# Nanobody mutations against a nucleoside diphosphate kinase regulator

The starting design is a 125-residue nanobody (VHH) that reaches its target, a nucleoside diphosphate kinase regulator from Gammaproteobacteria, through all three CDR loops. Every structure and outcome here is a model's prediction, and none has been measured in an assay.

Target sequence: MNLEPEIFICETDYDQLNSFLSRQASNQDIHLLMAELDRAEIIPTNEMPDNVVRMYSEVTFTVSTTGKTFSAQLVYPNEVSSRDTISILSPVGSALLGLSVGQSIEWPLSIDRRTLVKIENVNNSHIDK

Starting nanobody: QVQLVESGGGSVQAGGSLRLSCAASGNIRDFYAIGWFRQGPGKEREGVASINNFLGMLYYTDSVKGRFTISQDNAKNTIYLQMNSLKPEDTAMYFCAGTRDDDADELDPDDYAYWGRGTQVTVSS

Folding the sequences together gives this model.
């Protein structure tokens, strides 16, 4: 019943994401990410909790409809590599940003099907403060 | 009721290139995954390349990595397979397929329910 859970975005990510979005072509689907940035609580980067998804977080999450668990690093689209990366512009990538371990968010699988994405783990140890 | 129609197959010498197209009658974004499969002479059908629409990830079987590129044009409701550096071993009937099963393995043909009729690719030495 928490369809729009509280999300936290550090100032560094907020600035970089806005710069990235300002450069996107008008035909890119950025509306979900823009809406999340608009509702997020923006906090100083040095005050970000270790358990919150940031850009470049290594995130483990579960999709409730299948029970499948995935692990990947959240990146900008030009940084997507073979495996183990998820673009911030992908449906699941947009959903993850700013969530904490243990939180879930309802997200579309397709036009007529929805699922819950639950954050199981976040590893931010490789990210500079 | 979604129909998938492949085109672009043909004969080419080894080292050559071909581009396959798959047009869908329904919205390809409604599939959890959509991709290309092939069946060579005397072989079982195998996954080649696919797109997972939910994760935004691309999947390739090892034998085609670096040579084949899958892409999607949502405006034309079409997926493509660019096949470069073709080898005789790539000779097969190529199929476009989609699945709405979010429990699917992206390269397992048994997890796909929507299939095209196929287009033949023949690579001669």
């Amino acid at each position: 019943m928490n369809l729009e859970p509280e999300i936290f975005i550090c100032e560094t990510d907020y600035d970089q994401l806005n710069s990235f979005l300002s450069r996107q072509a008008s035909n890119q689907d950025i509306h979900l990410l823009m809406a999340e940035l608009d509702r997020a609580e923006i906090i100083p980067t040095n005050e970000m909790p270790d358990n919150v998804v940031r850009m470049y977080s290594e995130v483990t999450f579960t999709v409730s409809t299948t029970g499948k668990t995935f692990s990947a690093q959240l990146v900008y689209p030009n940084e997507v590599s073979s495996r183990d990366t998820i673009s911030i512009l992908s449906p699941v990538g947009s959903a993850l940003l700013g969530l904490s371990v243990g939180q879930s968010i309802e997200w579309p699988l397709s036009i007529d099907r929805r699922t819950l994405v639950k954050i199981e783990n976040v590893n931010n140890s490789h990210i500079d403060k | 009721q979604v129909q998938l129609v492949e085109s672009g197959g043909g004969s080419v010498q080894a080292g050559g290139s071909l581009r396959l197209s798959c047009a869908a009658s329904g919205n390809i974004r409604d599939f959890y995954a959509i991709g290309w499969f092939r069946q060579g002479p005397g072989k079982e059908r195998e996954g080649v390349a696919s797109i997972n629409n939910f994760l935004g990830m691309l999947y390739y079987t090892d034998s085609v990595k670096g040579r084949f590129t899958i892409s999607q044009d949502n405006a034309k409701n079409t997926i493509y397979l660019q096949m470069n550096s073709l080898k005789p071993e790539d000779t097969a009937m190529y199929f476009c397929a989609g699945t709405r099963d979010d429990d699917a393995d992206e390269l397992d043909p048994d997890d796909y329910a929507y299939w095209g009729r196929g287009t033949q690719v023949t690579v001669s030495s």

Residues are numbered sequentially along each chain, not by an antibody scheme. In CDR2, binder F54 lies against target V63, V92, L109 and T115, binder L55 meets target F61 and F70, and binder Y59 rests on target R83. From CDR1, Y32 also touches target L109.

The CDR3 contacts are more polar. Binder R100 hydrogen bonds to target R113 through backbone, while binder D102 hydrogen bonds to target T65 and leans on T66 and L109. Binder D103 makes a salt bridge and a backbone hydrogen bond with target K68.

All mutations are in the binder. Each mutant is built from and compared with the incumbent, the best design up to that point.

## R100→Y

R100→Y, in CDR3, is predicted to be neutral. The arginine's link to target R113 is a backbone hydrogen bond, which may not need a particular side chain. The tyrosine mutant cannot be placed reliably, however, so whether that bond survives is unknown. The starting design remains the incumbent.

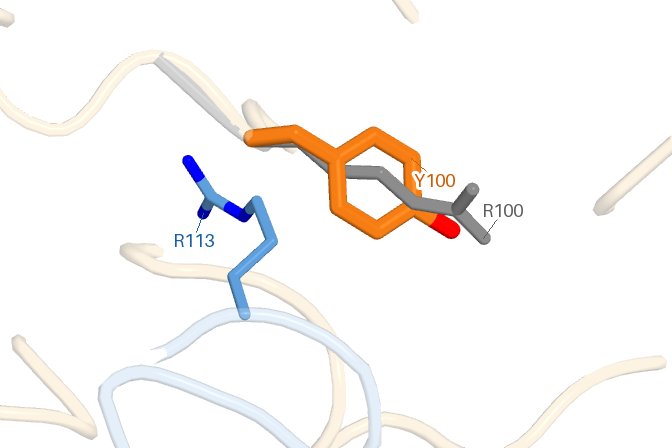
R100→Y near target R113, with the mutant laid onto the earlier design's pose, the old side chain in gray, the new one in orange and the target in blue. In every panel, a dashed line is a polar contact in that particular model; only those that persist from model to model count as bonds in the text.

## L58→F

With L58→F in CDR2, predicted affinity increases. The leucine only grazes target S82, whereas the phenylalanine settles against target V80. The larger ring probably reaches nonpolar surface that leucine leaves uncovered. This mutant becomes the incumbent.

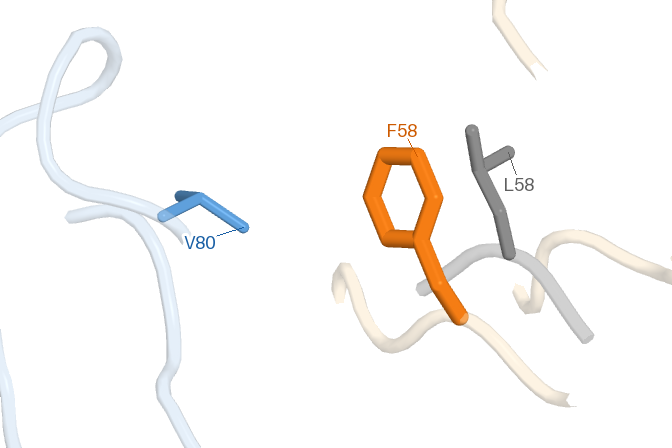
L58→F beside target V80.

## G56→D

G56→D is predicted to diminish binding. This CDR2 glycine brushes target T85 and S90, and the model finds no dependable pose with aspartate there. Added bulk, added charge or lost backbone flexibility could each be responsible. G56 stays.

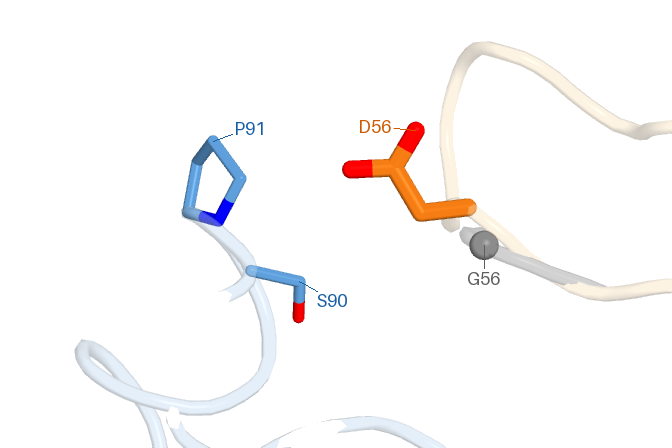
G56→D with target S90 and P91.

## F54→R

The predicted effect of F54→R is negative. In the incumbent, this CDR2 ring sits among target V63, P91, V92, L109 and T115, and its backbone hydrogen bonds to that of V92. The mutant's placement is uncertain. A long, positive side chain may be a poor match for a largely nonpolar patch with target R113 nearby, and the mutation is dropped.

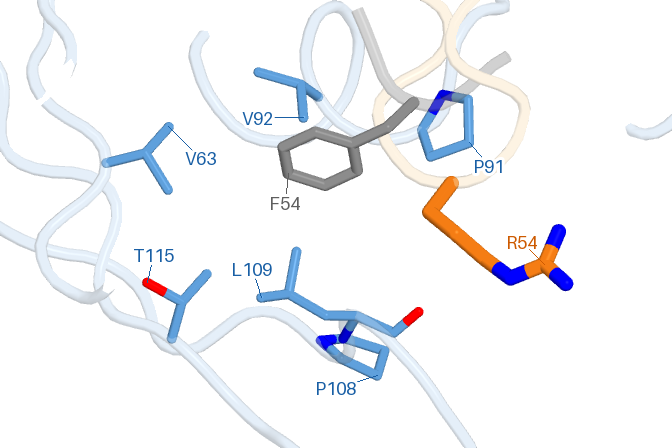
F54→R among target V63, P91, V92, P108, L109 and T115.

## G56→S

The G56→S mutant is much less likely to bind, by the model. Glycine's light contact with target T85 and S90 again gives way to an unresolved pose. Serine is small and uncharged, so charge cannot explain both results at this position. The loop more plausibly needs glycine's compactness or backbone freedom, and the incumbent keeps it.

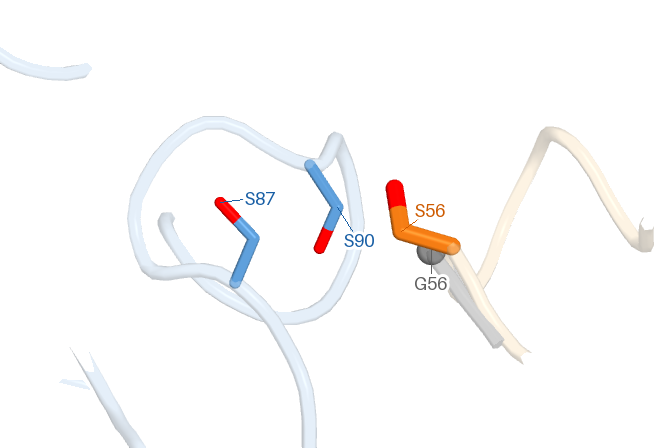
G56→S next to target S87 and S90.

## R29→K

R29→K leaves predicted affinity about the same. The CDR1 arginine forms a salt bridge with target D29, while lysine keeps the charge but finds no lasting partner. That bridge therefore seems to contribute little. The incumbent is unchanged.

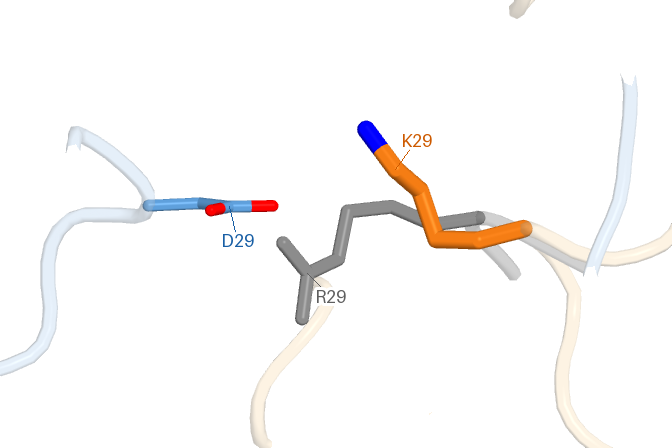
Binder R29→K and target D29.

## F54→L

F54→L is predicted to be deleterious. Leucine is nonpolar, like the ring it replaces against target V63, P91, V92, L109 and T115, yet the mutant has no well-defined pose. Hydrophobic character alone is apparently not enough at this position. The mutation is not carried forward.

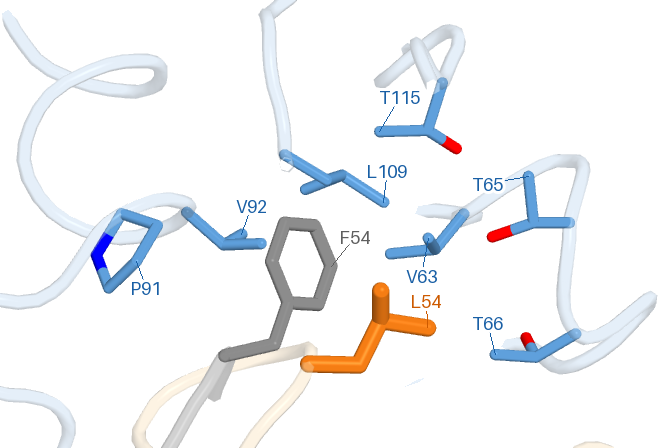
F54→L with target V63, T65, T66, P91, V92, L109 and T115.

## L55→F

Predicted affinity decreases sharply with L55→F. The CDR2 leucine nestles against target F61, F70 and V92, and the model cannot dock the mutant with any certainty. An aromatic ring would seem to suit such neighbors, so it may be that the loop, as it stands, cannot accommodate the extra bulk. L55 is retained.

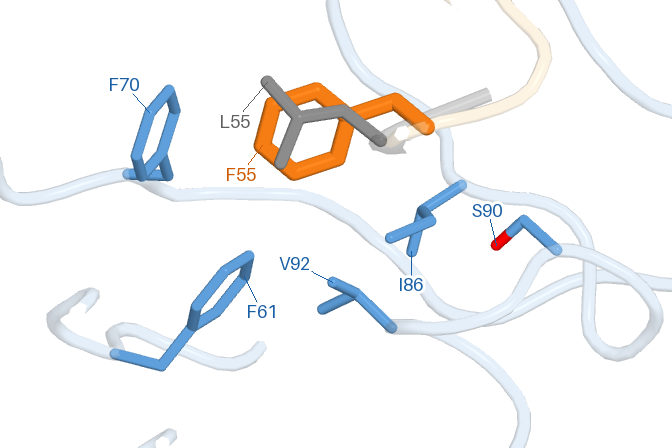
L55→F near target F61, F70, I86, S90 and V92.

## D102→I

D102→I is predicted to diminish binding greatly. In the incumbent, this CDR3 aspartate touches target L109 and forms a salt bridge with target R113. Isoleucine cannot supply that charge pairing, and the mutant's pose is unreliable. Leaving R113 without its acidic partner is a plausible cause, and D102 stays.

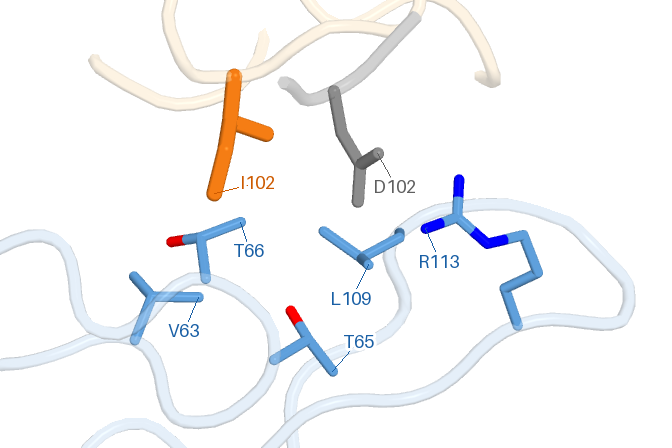
D102→I with target V63, T65, T66, L109 and R113.

## M57→W

M57→W, in CDR2, is predicted to boost binding. Methionine contacts only target I86. Tryptophan keeps that contact, spreads onto target F70 and R83, and hydrogen bonds to the backbone of target T85. The indole probably suits this spot because it combines a broad, flat face with a hydrogen bond donor.

Elsewhere, binder Y59 gains contact with target R83, and binder L55 loses touch with target V92. The mutant takes over as incumbent, carrying F58 and W57.

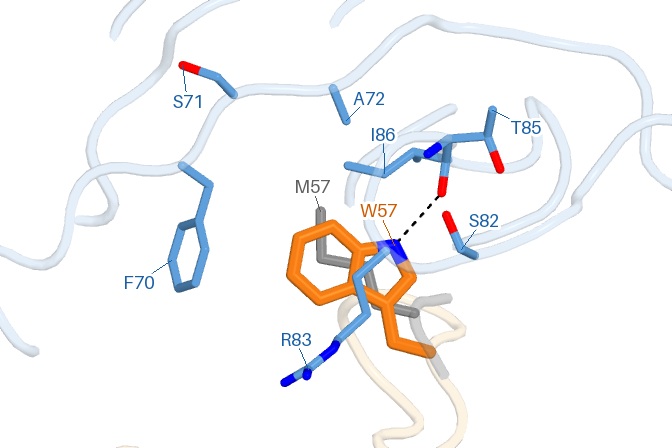
M57→W with target F70, S71, A72, S82, R83, T85 and I86.

## F54→W + W57→M

Together, F54→W + W57→M have a strongly negative predicted effect. The pair enlarges the ring in the patch around target V92 and L109, and removes the indole that meets target F70, R83, T85 and I86. No trustworthy pose emerges. Undoing W57 probably costs something, given the previous mutant, but the loss cannot be apportioned between the mutations. Neither is kept.

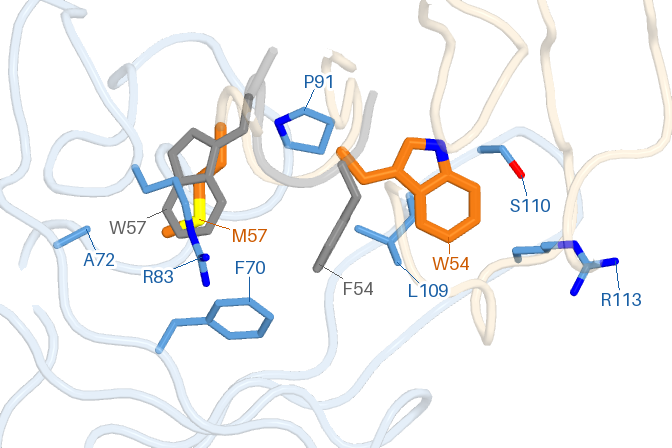
F54→W + W57→M with target F70, A72, R83, P91, L109, S110 and R113.

## L55→M

The predicted effect of L55→M is neutral. Methionine keeps leucine's contacts with target F61 and F70 and also reaches V92. The pocket evidently tolerates a flexible nonpolar chain, but the added contact brings no clear gain. The incumbent stands.

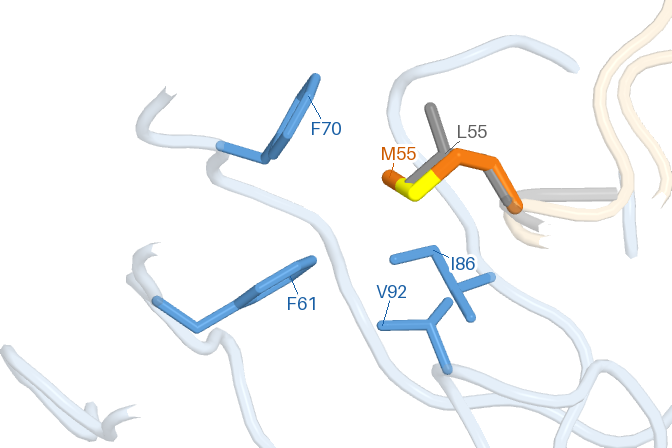
L55→M against target F61, F70, I86 and V92.

## D102→T

D102→T makes the design far less likely to bind, by the model. The aspartate hydrogen bonds to target T65, lies against T66 and L109, and forms a salt bridge with R113. Threonine only skims target K68 and L109, and the neighboring bridge from binder D103 to target K68 also disappears.

Binder D30 shifts from target I111 to S110, binder F54 picks up target V117, and binder R100 leans on target R113, but these changes do not compensate. As with isoleucine, the loss of an acidic partner for R113 may be the problem. The mutation is set aside.

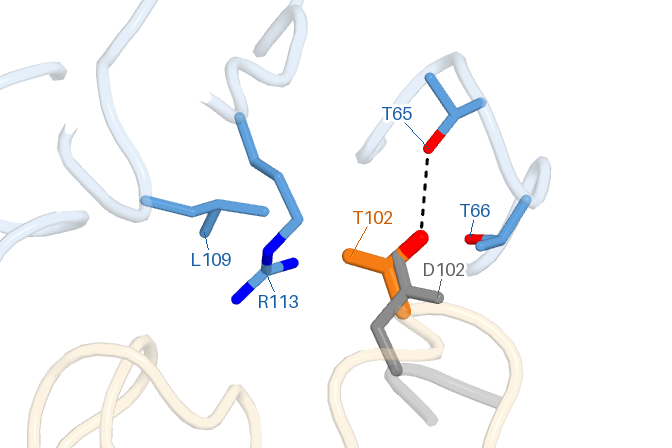
D102→T with target T65, T66, L109 and R113.

## F54→D + L55→F

The double mutation F54→D + L55→F is predicted to be beneficial. D54 gives up the ring's contacts with target V63, P91 and T115, but keeps the L109 contact and the backbone hydrogen bond to V92, and gains a salt bridge with target R113. F55 holds target F61 and F70, as leucine does, and extends to I86 and V92.

There are apparent costs. Binder D30 leaves target I111 and comes close to the like-charged target D112. Binder Y32 loses target L109, and binder W57 loses target I86.

L55→F is strongly deleterious in the earlier prediction, made with F54 and M57 present. A smaller residue at 54 may now make room for the ring, although W57 could matter too. Neither mutation can be credited alone, and both enter the incumbent.

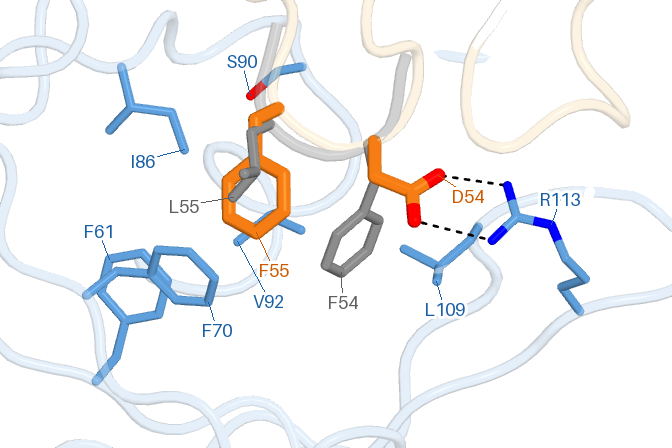
F54→D + L55→F with target F61, F70, I86, S90, V92, L109 and R113.

## D54→W + F55→L

With D54→W + F55→L, predicted affinity decreases steeply. W54 keeps the backbone bond to target V92 and lies against T65, L109 and R113, but cannot form the salt bridge. L55 still meets target F61, F70 and V92 but no longer reaches I86.

Binder D103 also loses its bridge to target K68. Binder R100 gains a backbone hydrogen bond to target R113, and the repulsion between binder D30 and target D112 goes away, yet these are not enough. The lost charge pairs and the less filled pocket could both contribute. The incumbent keeps D54 and F55.

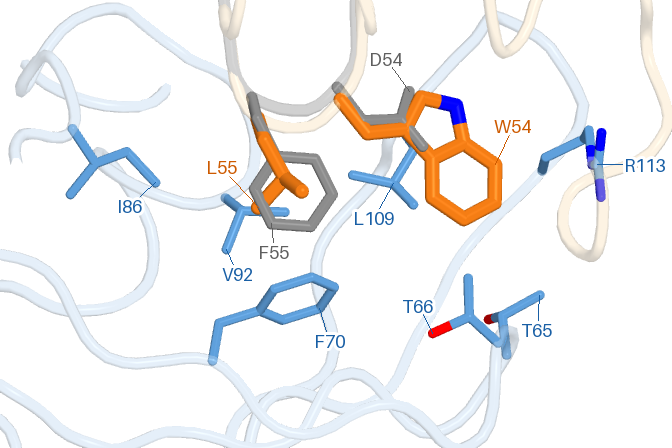
D54→W + F55→L with target T65, T66, F70, I86, V92, L109 and R113.

## D102→T

In the design carrying D54 and F55, D102→T has a positive predicted effect. Here the aspartate hydrogen bonds to target T65 and touches T66, with no bridge to R113. Threonine keeps the T66 contact and hydrogen bonds to the backbone of T65. Binder R29 gains a backbone hydrogen bond to target R113, binder D30 bonds to target S110, and binder F55 reaches target V63.

The reversal from the earlier D102→T mutant likely reflects who pairs with target R113. Once binder D54 does so, position 102 no longer seems to need a charge, and a small polar side chain can serve. The mutant becomes the incumbent.

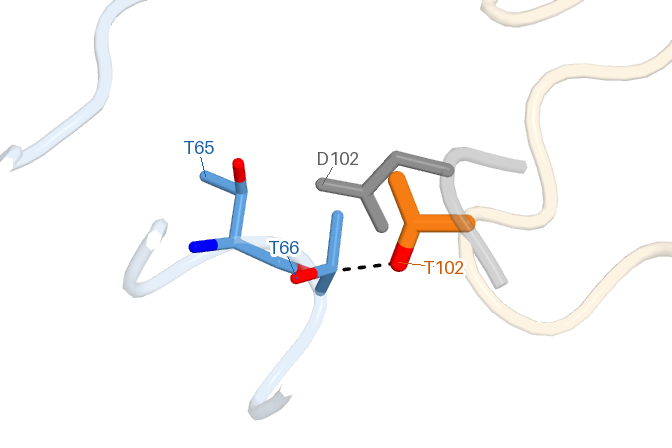
D102→T against target T65 and T66.

## The resulting design

The best design overall carries F54→D + L55→F + M57→W + L58→F + D102→T. By the model, it is far more likely to bind than the starting nanobody, and its interface is predicted with confidence.

Final sequence: QVQLVESGGGSVQAGGSLRLSCAASGNIRDFYAIGWFRQGPGKEREGVASINNDFGWFYYTDSVKGRFTISQDNAKNTIYLQMNSLKPEDTAMYFCAGTRDTDADELDPDDYAYWGRGTQVTVSS

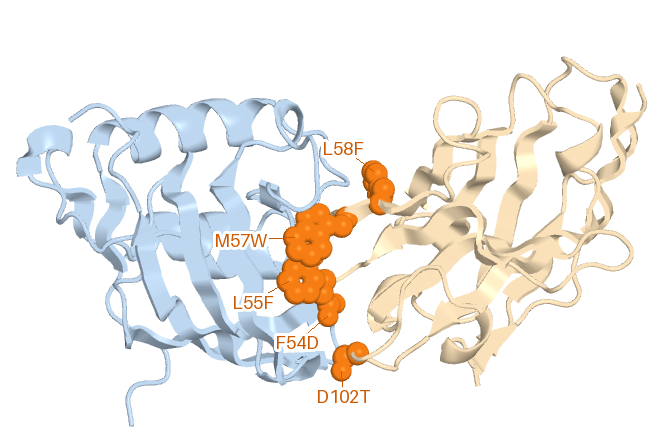
The whole final complex, with the target in pale blue, the binder in pale orange and the side chains that differ from the start as orange spheres.

## What this target wants from a binder

The predictions favor an interface centered on CDR2. Binder position 55 needs a nonpolar side chain for the pocket lined by target F61, V63, T66, F70, I86 and V92, with phenylalanine favored only in the company of D54 and W57. Tryptophan at binder 57 covers target F70 and R83 and bonds to the T85 backbone, while binder Y59 also rests on R83. Phenylalanine is preferred to leucine at binder 58, though it is not among the final contacts.

The model also favors an acidic partner for target R113. Binder D54 provides one while keeping the backbone bond to target V92, and threonine at binder 102 then suits target T65 and T66. In CDR1, R29 and D30 add hydrogen bonds around target S110 and R113, and Y32 meets target T66. Binder D30 remains near the like-charged target D112, with unknown cost.

The predictions argue against replacing binder G56, against arginine or leucine at 54, and against tryptophan there in either combination tried. They also disfavor introducing F55 beside F54 and M57, or removing D102 while it is the acid that pairs with target R113.